# Exploring a minibinder interface with citrate lyase holo-[acyl-carrier protein] synthase

The starting design was a 67-residue minibinder, two helices joined by a long loop, set against citrate lyase holo-[acyl-carrier protein] synthase from Bacillota.

Target sequence: MNNILDAKETIYLIQQRALSDPGIALLQVALNMPGGFSLYPWEQLFLEAVAQVKNCLQHDGIIIHSEEVLYTAVGPYCMLAVRADSFLVKQLMVKLEEQAPHGRLWDLDLLTSQGPVDRATLGRPPRACLVCHESAHVCRKLGHHLPTEIITAAQRIATEVRRGAC

Starting binder: MTEEELKEYKELYEIGEKRDKEQYGEDGYFGKPPVADSFEDPEEYEQMRKDLARYIELKQKYKAAQQ

The two are predicted to dock like this:
Amino acid sequence: MNNILDAKETIYLIQQRALSDPGIALLQVALNMPGGFSLYPWEQLFLEAVAQVKNCLQHDGIIIHSEEVLYTAVGPYCMLAVRADSFLVKQLMVKLEEQAPHGRLWDLDLLTSQGPVDRATLGRPPRACLVCHESAHVCRKLGHHLPTEIITAAQRIATEVRRGAC
Amino acid sequence: MTEEELKEYKELYEIGEKRDKEQYGEDGYFGKPPVADSFEDPEEYEQMRKDLARYIELKQKYKAAQQ
Repeated sequence: MNNILDAKETIYLIQQRALSDPGIALLQVALNMPGGFSLYPWEQLFLEAVAQVKNCLQHDGIIIHSEEVLYTAVGPYCMLAVRADSFLVKQLMVKLEEQAPHGRLWDLDLLTSQGPVDRATLGRPPRACLVCHESAHVCRKLGHHLPTEIITAAQRIATEVRRGAC
Repeated sequence: MTEEELKEYKELYEIGEKRDKEQYGEDGYFGKPPVADSFEDPEEYEQMRKDLARYIELKQKYKAAQQ
């Protein structure tokens, strides 16, 4: 039995149903919790991520046409279907990930019927490694850090409190 | 369901397990891998989606053959 594969199948089917309407951009709100969700206050982090995403969309006048929340073997997911310019939505999500105190632990992914809209599509750098600020993908492939280093960095971010600037 | 389709179904299951191990780690960590980014390589992403779509199709055929 592979609960992870079952979760991926469920998520895939939801994506396909939503994206059968080519006017929909599907925004996925998920978490990156190195070492497993039990090491973090993931429920609080997830509810915060969802709230911040919804506030961001509302501020820009983007209507959420549907919302679906799943709790899966690979973590919680909130699926938000919107009708808006996908480049604008992705740009807002990248900015939110960078500005929010816990945003480095959020995976704010945007899918369209033509595929994902990623940071490269916007000319933005890839997500940074939690430890060294190099590309997360490159750093993982080269094995630059011990799992305990990555977990420690992620746990530090999870406890970060926004300082009184904004 | 043909013998070849059953073989393909089992192979796609093993491919999925291998991909999950790479993404979520081998050390027994519960949940996400130590460093994760699901969409960082477009070609790898597209191949994963093709494999998953075919796996789902064959899984439905497998379930139908058991009834």

Both binder helices lay against the target's N-terminal helix. From the first, Asp20 and Gln23 engaged target Lys8. From the second, Arg49, Leu52, Ala53 and Ile56 surrounded target Tyr12, while Lys59 paired with target Asp6 and Glu9. The loop reached farther across the surface, where binder Asp37 formed a salt bridge with target Arg127. All structures and binding outcomes here are computer predictions, not measurements.

## 1. Tyrosine 13 to arginine and arginine 49 to alanine

Together, these changes left computed binding about level. Binder Tyr13 had rested against target Asn2 and Leu5, whereas arginine only grazed Leu5. Alanine gave up Arg49's contact with target Tyr12 and its hydrogen bonds to Gln15 and Gln16. New loop contacts, including a hydrogen bond from binder Asp37 to the backbone of target Arg119, may have compensated. The starting design remained the baseline.

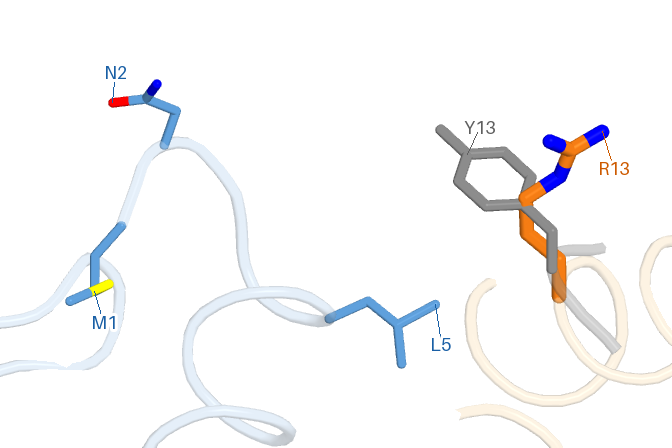
Tyrosine 13 to arginine near target Met1, Asn2 and Leu5, with the old side chain gray, the new one orange and target residues blue. Only one of the repeated predictions is pictured each time, with dashes for its possible hydrogen bonds; the text follows the consensus of the predictions, so the two can differ.

## 2. Glutamate 17 to arginine

Predicted affinity was essentially unchanged. In the first helix, Glu17 had only brushed target Asn2, and arginine found no lasting partner, which probably explains why reversing the charge mattered so little. Binder Gln23 also lost its hydrogen bond to target Lys8. The change was not kept.

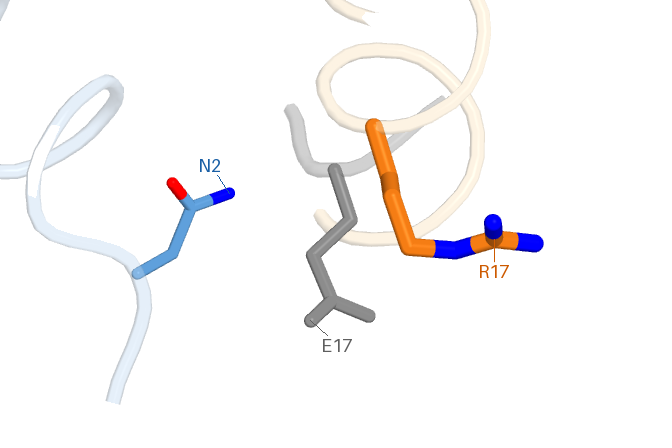
Glutamate 17 to arginine, with target Asn2.

## 3. Proline 33 to valine

This variant brought neither a predicted gain nor a loss. Valine reached target Tyr77 from a loop position where proline had made no consistent contact, and binder Asp37 engaged target Arg119. The extra contacts did not translate into an advantage, so proline stayed.

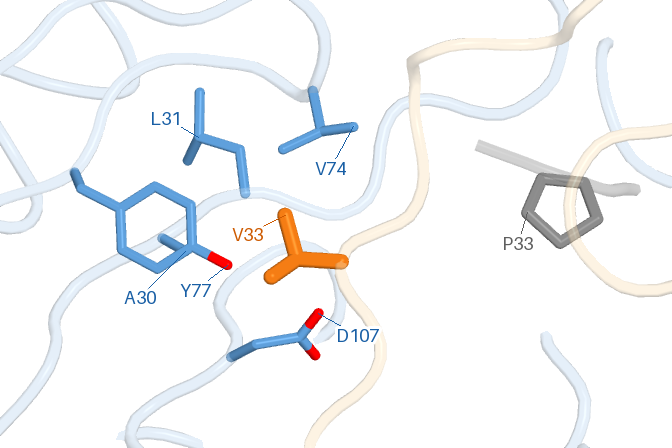
Proline 33 to valine near target Leu31, Tyr77 and Asp107, with the old binder superimposed on the new pose.

## 4. Tyrosine 29 to methionine

Computed binding held steady. The loop's tyrosine had touched target Gly35, Pro147 and Ile151. Methionine retained only Gly35, while binder Lys32 picked up target Asn32. The ring's wider reach appeared dispensable, but the baseline was unchanged.

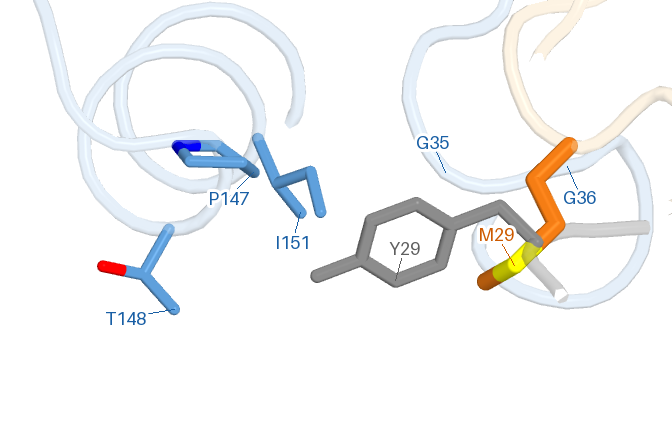
Tyrosine 29 to methionine beside target Gly35, Pro147 and Ile151.

## 5. Tyrosine 45 to isoleucine

Predicted affinity decreased, and the change was dropped. Tyr45, in the second helix, had lain against target Pro116, which the shorter, branched isoleucine no longer held. The binder moved, separating its Arg49 from target Tyr12 and Gln15, and its Gln23 from target Lys8. Aromatic rings sit well against proline, and this pairing may have steadied the whole arrangement.

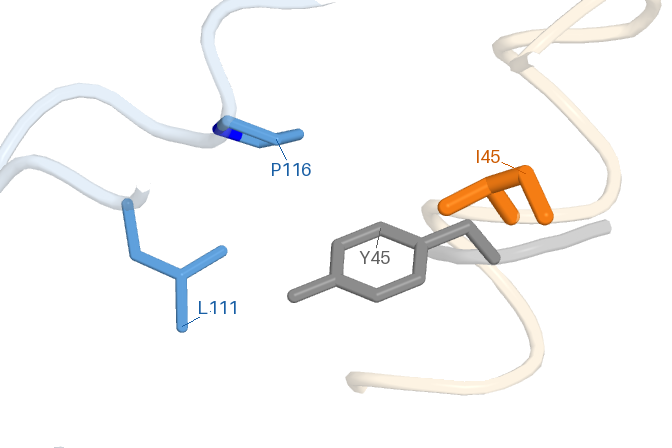
Tyrosine 45 to isoleucine, with target Leu111 and Pro116.

## 6. Aspartate 20 to asparagine

Computed binding went up. Asp20, in the first helix, had touched target Ile4, hydrogen-bonded to Asn2 and formed a salt bridge with Lys8. Asparagine kept Ile4, let go of Asn2 and met Lys8 through a hydrogen bond. The contacts alone do not explain the gain, though a neutral amide may be easier to bury beside Ile4 than a carboxylate. This variant became the baseline.

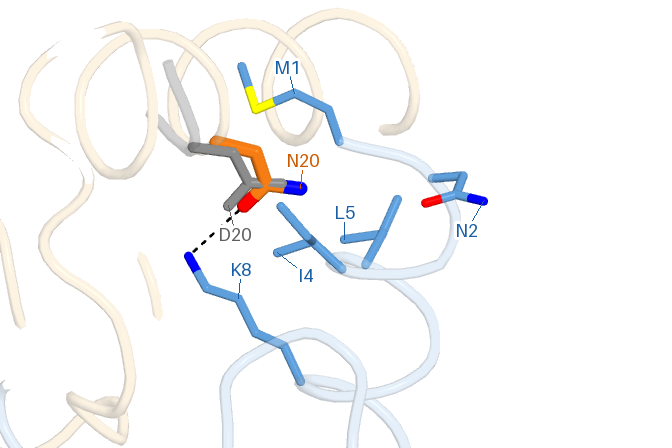
Aspartate 20 to asparagine among target Asn2, Ile4 and Lys8.

## 7. Alanine 53 to tyrosine

The result was a large predicted loss. Like alanine, the new ring contacted target Tyr12, but the binder was displaced. Its Arg49 lost target Tyr12 and Gln15, and its Gln23 lost target Lys8. The second helix probably sat too close to the target here to accommodate a ring, and alanine was retained.

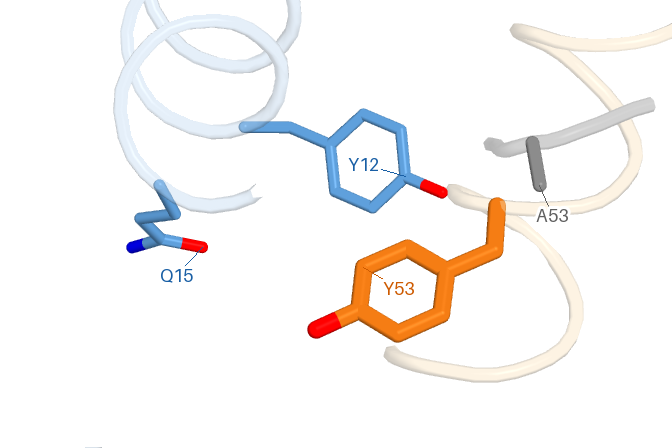
Alanine 53 to tyrosine next to target Tyr12 and Gln15.

## 8. Alanine 36 to valine and alanine 53 to leucine

Computed binding fell sharply, and neither change was kept. In the loop, valine added target Asp118 to alanine's contact with Pro116. Leucine still met target Tyr12, but binder Arg49 lost its hydrogen bond to target Gln16. Binder Asp37 also moved away from the like charge of target Asp118. Crowding at position 53 would fit the previous variant, although valine could have contributed too.

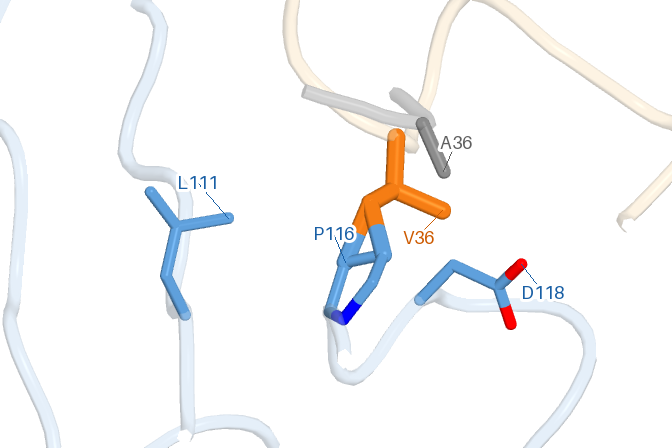
Alanine 36 to valine near target Leu111, Pro116 and Asp118.

## 9. Valine 35 to serine

Predicted affinity increased. In the baseline, this loop valine lay against target Asp109. Serine preserved that contact and added a hydrogen bond to target Asp107. A small hydroxyl plausibly suited these acidic strand residues better than a hydrophobic branch did. Although binder Arg49 lost its bond to target Gln16, the variant became the new baseline.

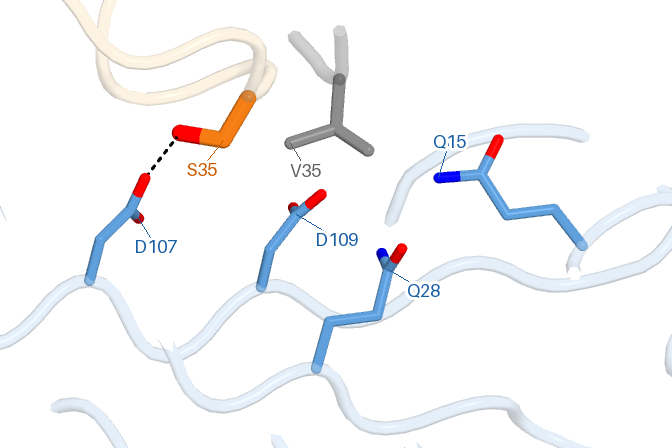
Valine 35 to serine beside target Asp107 and Asp109.

## 10. Proline 33 to leucine

Computed binding went down. Proline by now rested against target Asp107. Leucine instead reached target Lys8, Ile11 and Tyr77, with a backbone hydrogen bond to Tyr77. Meanwhile, binder Tyr24 lost target Lys8 and binder Phe30 lost target Phe37. Since valine had been tolerated in an earlier baseline, leucine's longer reach may have disturbed its neighbors. Proline stayed.

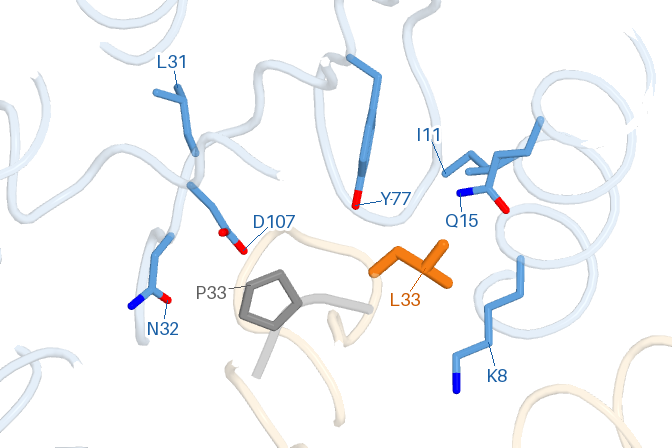
Proline 33 to leucine among target Lys8, Ile11, Tyr77 and Asp107.

## 11. Serine 38 to asparagine and glutamate 43 to lysine

The pair produced a predicted gain and was carried forward. The loop's Ser38 had only skimmed target Asp107, Arg127 and His137, whereas asparagine hydrogen-bonded to target Asn32 and Arg127. Binder Gly31 gained a backbone hydrogen bond with target Met33, and binder Pro33 met target Leu31, though binder Phe30 left target Phe37.

Position 43, in the second helix, had no stable partner before or after. The amide's new bonds offer an attractive explanation, but neither change was tested alone.

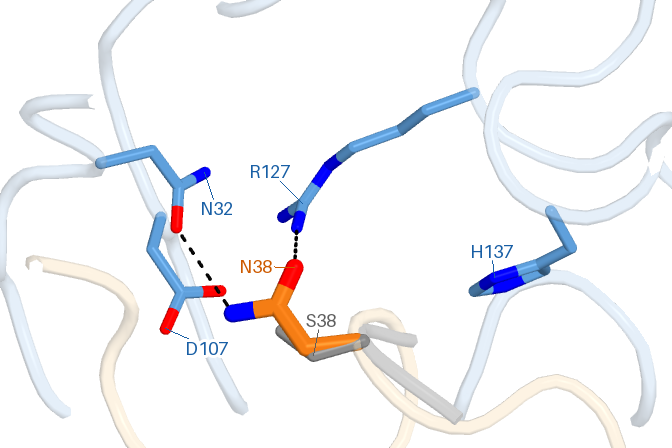
Serine 38 to asparagine, with target Asn32, Asp107, Arg127 and His137.

## 12. Glutamate 44 to aspartate

Predicted affinity stayed about the same. Neither acid engaged the target from this second-helix position, so shortening the side chain presumably had little to disturb. The baseline kept glutamate.

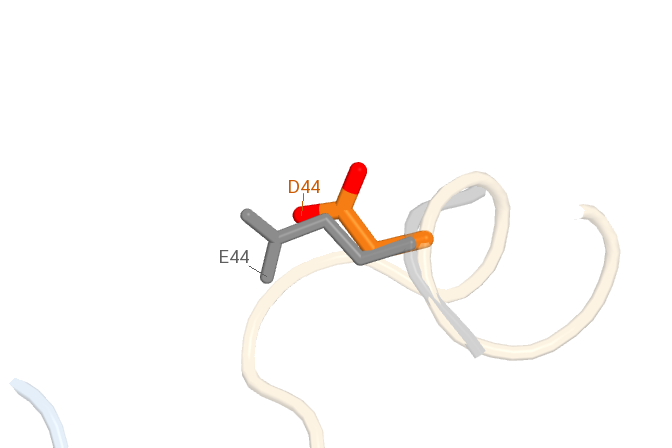
Glutamate 44 to aspartate, with no target residue close enough to draw.

## 13. Glutamine 23 to methionine

There was no appreciable difference in computed binding, and the change was set aside. Methionine replaced the first helix's Gln23 hydrogen bond to target Lys8 with a glancing contact, while binder Gly28 gained a backbone bond with target Gly35. The glutamine's bond was apparently expendable or compensated.

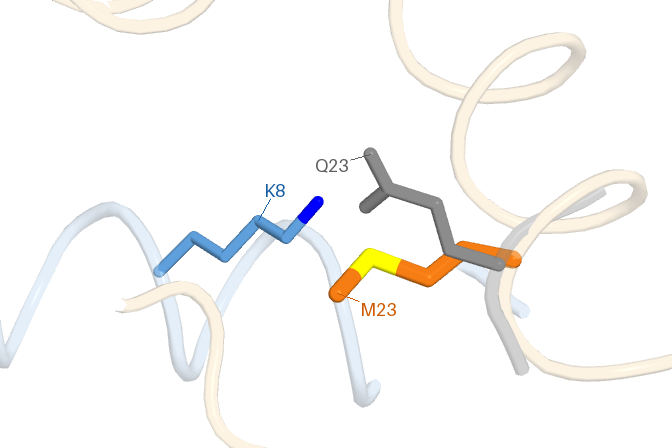
Glutamine 23 to methionine beside target Lys8.

## 14. Lysine 63 to glutamate

The charge reversal was neutral for predicted affinity. Near the end of the second helix, neither side chain made persistent contact with the target, suggesting that this position lay outside the working interface. Lysine was retained.

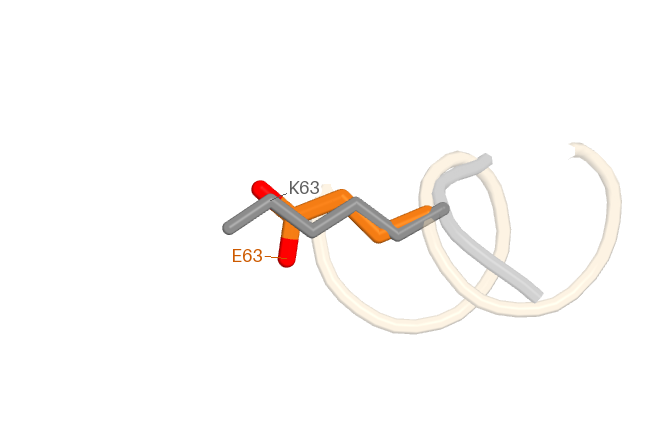
Lysine 63 to glutamate, with no target residue near enough to show.

## 15. Glutamate 17 to aspartate and asparagine 20 to phenylalanine

These changes gave a predicted loss and were discarded. Aspartate lost Glu17's contact with target Met1. Phenylalanine still touched target Ile4 but could not supply Asn20's hydrogen bond to Lys8. Binder Tyr24 also came away from target Ile4, and binder Pro34 from target Lys8.

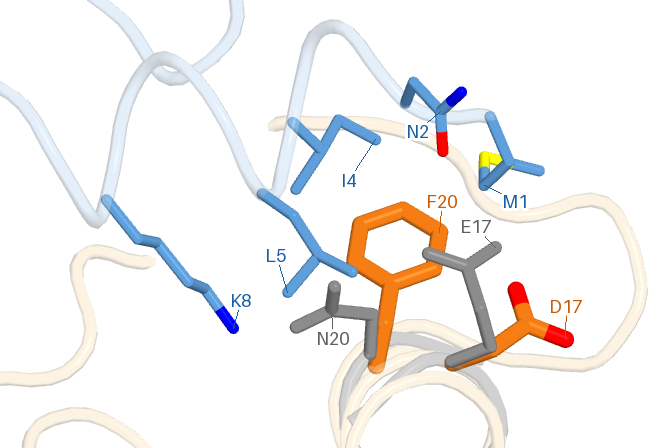
Asparagine 20 to phenylalanine and glutamate 17 to aspartate, near target Met1, Asn2, Ile4 and Lys8.

## 16. Glutamate 17 to aspartate

On its own, this change left computed binding much as it was. Aspartate traded contact with target Met1 for a hydrogen bond to Asn2, and was not adopted. The comparison pointed to phenylalanine as the likely cause of the previous loss, perhaps through both its bulk and its inability to bond with target Lys8.

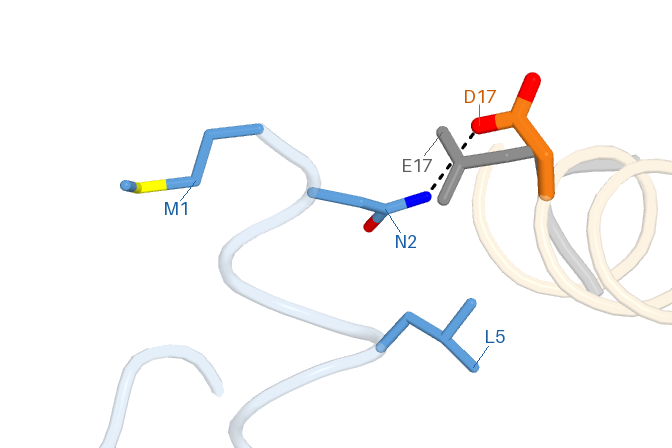
Glutamate 17 to aspartate, with target Met1, Asn2 and Leu5.

## 17. Glycine 16 to proline

Predicted affinity decreased steeply. Glycine had been only loosely in touch with target Leu5, and proline held no contact. The binder settled differently: its Asn20 lost target Ile4 and Lys8, and its Gln23 lost Lys8, while its Lys32 found target Leu31, Tyr77 and Asp107. Proline lacks the backbone NH that a helix relies on and probably distorted the first helix. Glycine stayed.

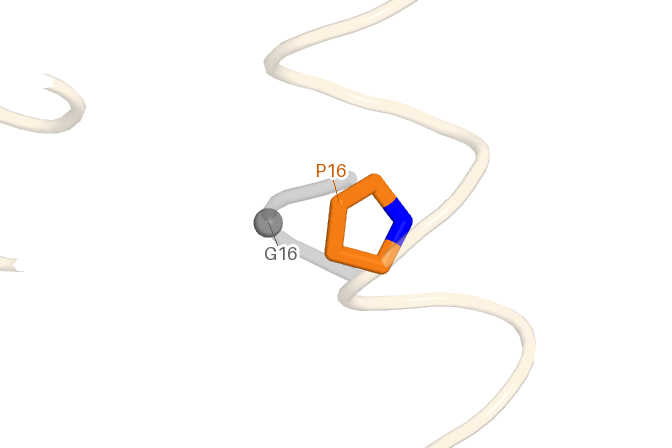
Glycine 16 to proline, with the old binder overlaid on the new pose and no target residue close enough to draw.

## 18. Glutamate 17 to lysine

Computed binding was effectively unmoved. Lysine lay against target Met1 just as glutamate had. With arginine and aspartate also tolerated, this position seemed indifferent to charge, and the baseline stood.

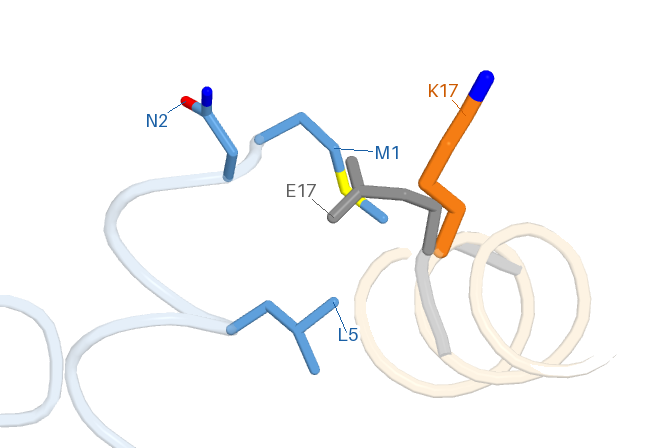
Glutamate 17 to lysine near target Met1, Asn2 and Leu5.

## 19. Leucine 52 to isoleucine

Predicted affinity remained comparable, so leucine was kept. Isoleucine preserved this second-helix position's contacts with target Lys8 and Tyr12, as might be expected of a hydrophobic side chain of equal size. Small adjustments elsewhere, including binder Ile56 reaching target Leu13 and binder Lys59 loosening against target Glu9, brought no net benefit.

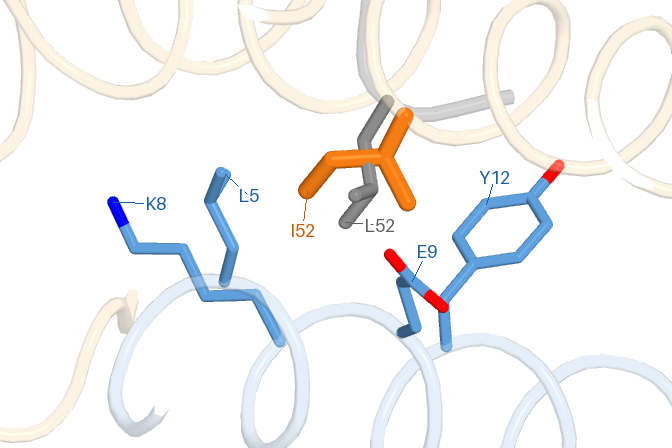
Leucine 52 to isoleucine among target Leu5, Lys8, Glu9 and Tyr12.

## The final design

The best design was variant 11, combining aspartate 20 to asparagine, valine 35 to serine, serine 38 to asparagine and glutamate 43 to lysine. It showed a large predicted gain over the start, with a confidently modelled interface.

Final binder: MTEEELKEYKELYEIGEKRNKEQYGEDGYFGKPPSADNFEDPKEYEQMRKDLARYIELKQKYKAAQQ

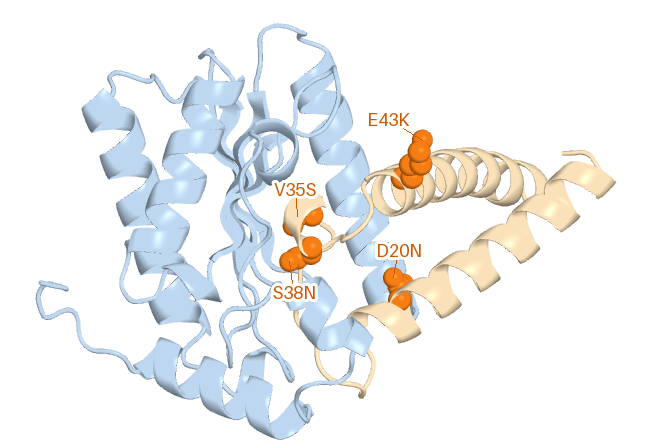
The final complex, with the target pale blue, the binder pale orange and side chains that differ from the start as orange spheres.

## What this target wants from a binder

Along the target's N-terminal helix, the predictions favored a close fit. Binder position 20 did best with a compact, neutral amide against target Ile4 and Lys8. Around target Tyr12, the favored arrangement had a small alanine at binder position 53, with leucine or isoleucine at 52. Nearby, binder Tyr45 was preferred to isoleucine against target Pro116.

In the loop, the predictions favored small polar side chains: binder Ser35 beside target Asp107 and Asp109, and possibly Asn38 between target Asn32 and Arg127, whose benefit was never separated from that of binder Lys43. The final model also paired binder Asp37 with target Lys90, Arg119 and Arg127, and binder Lys59 with target Asp6 and Glu9, though neither binder position was varied.

The predictions argued against bulk at binder positions 20 and 53, leucine at 33 and proline at 16, while the changes at 17, 23, 29, 44 and 63 mattered little. Overall, they favored modest polar adjustments that preserved the binder's placement over larger side chains that merely reached more of the target.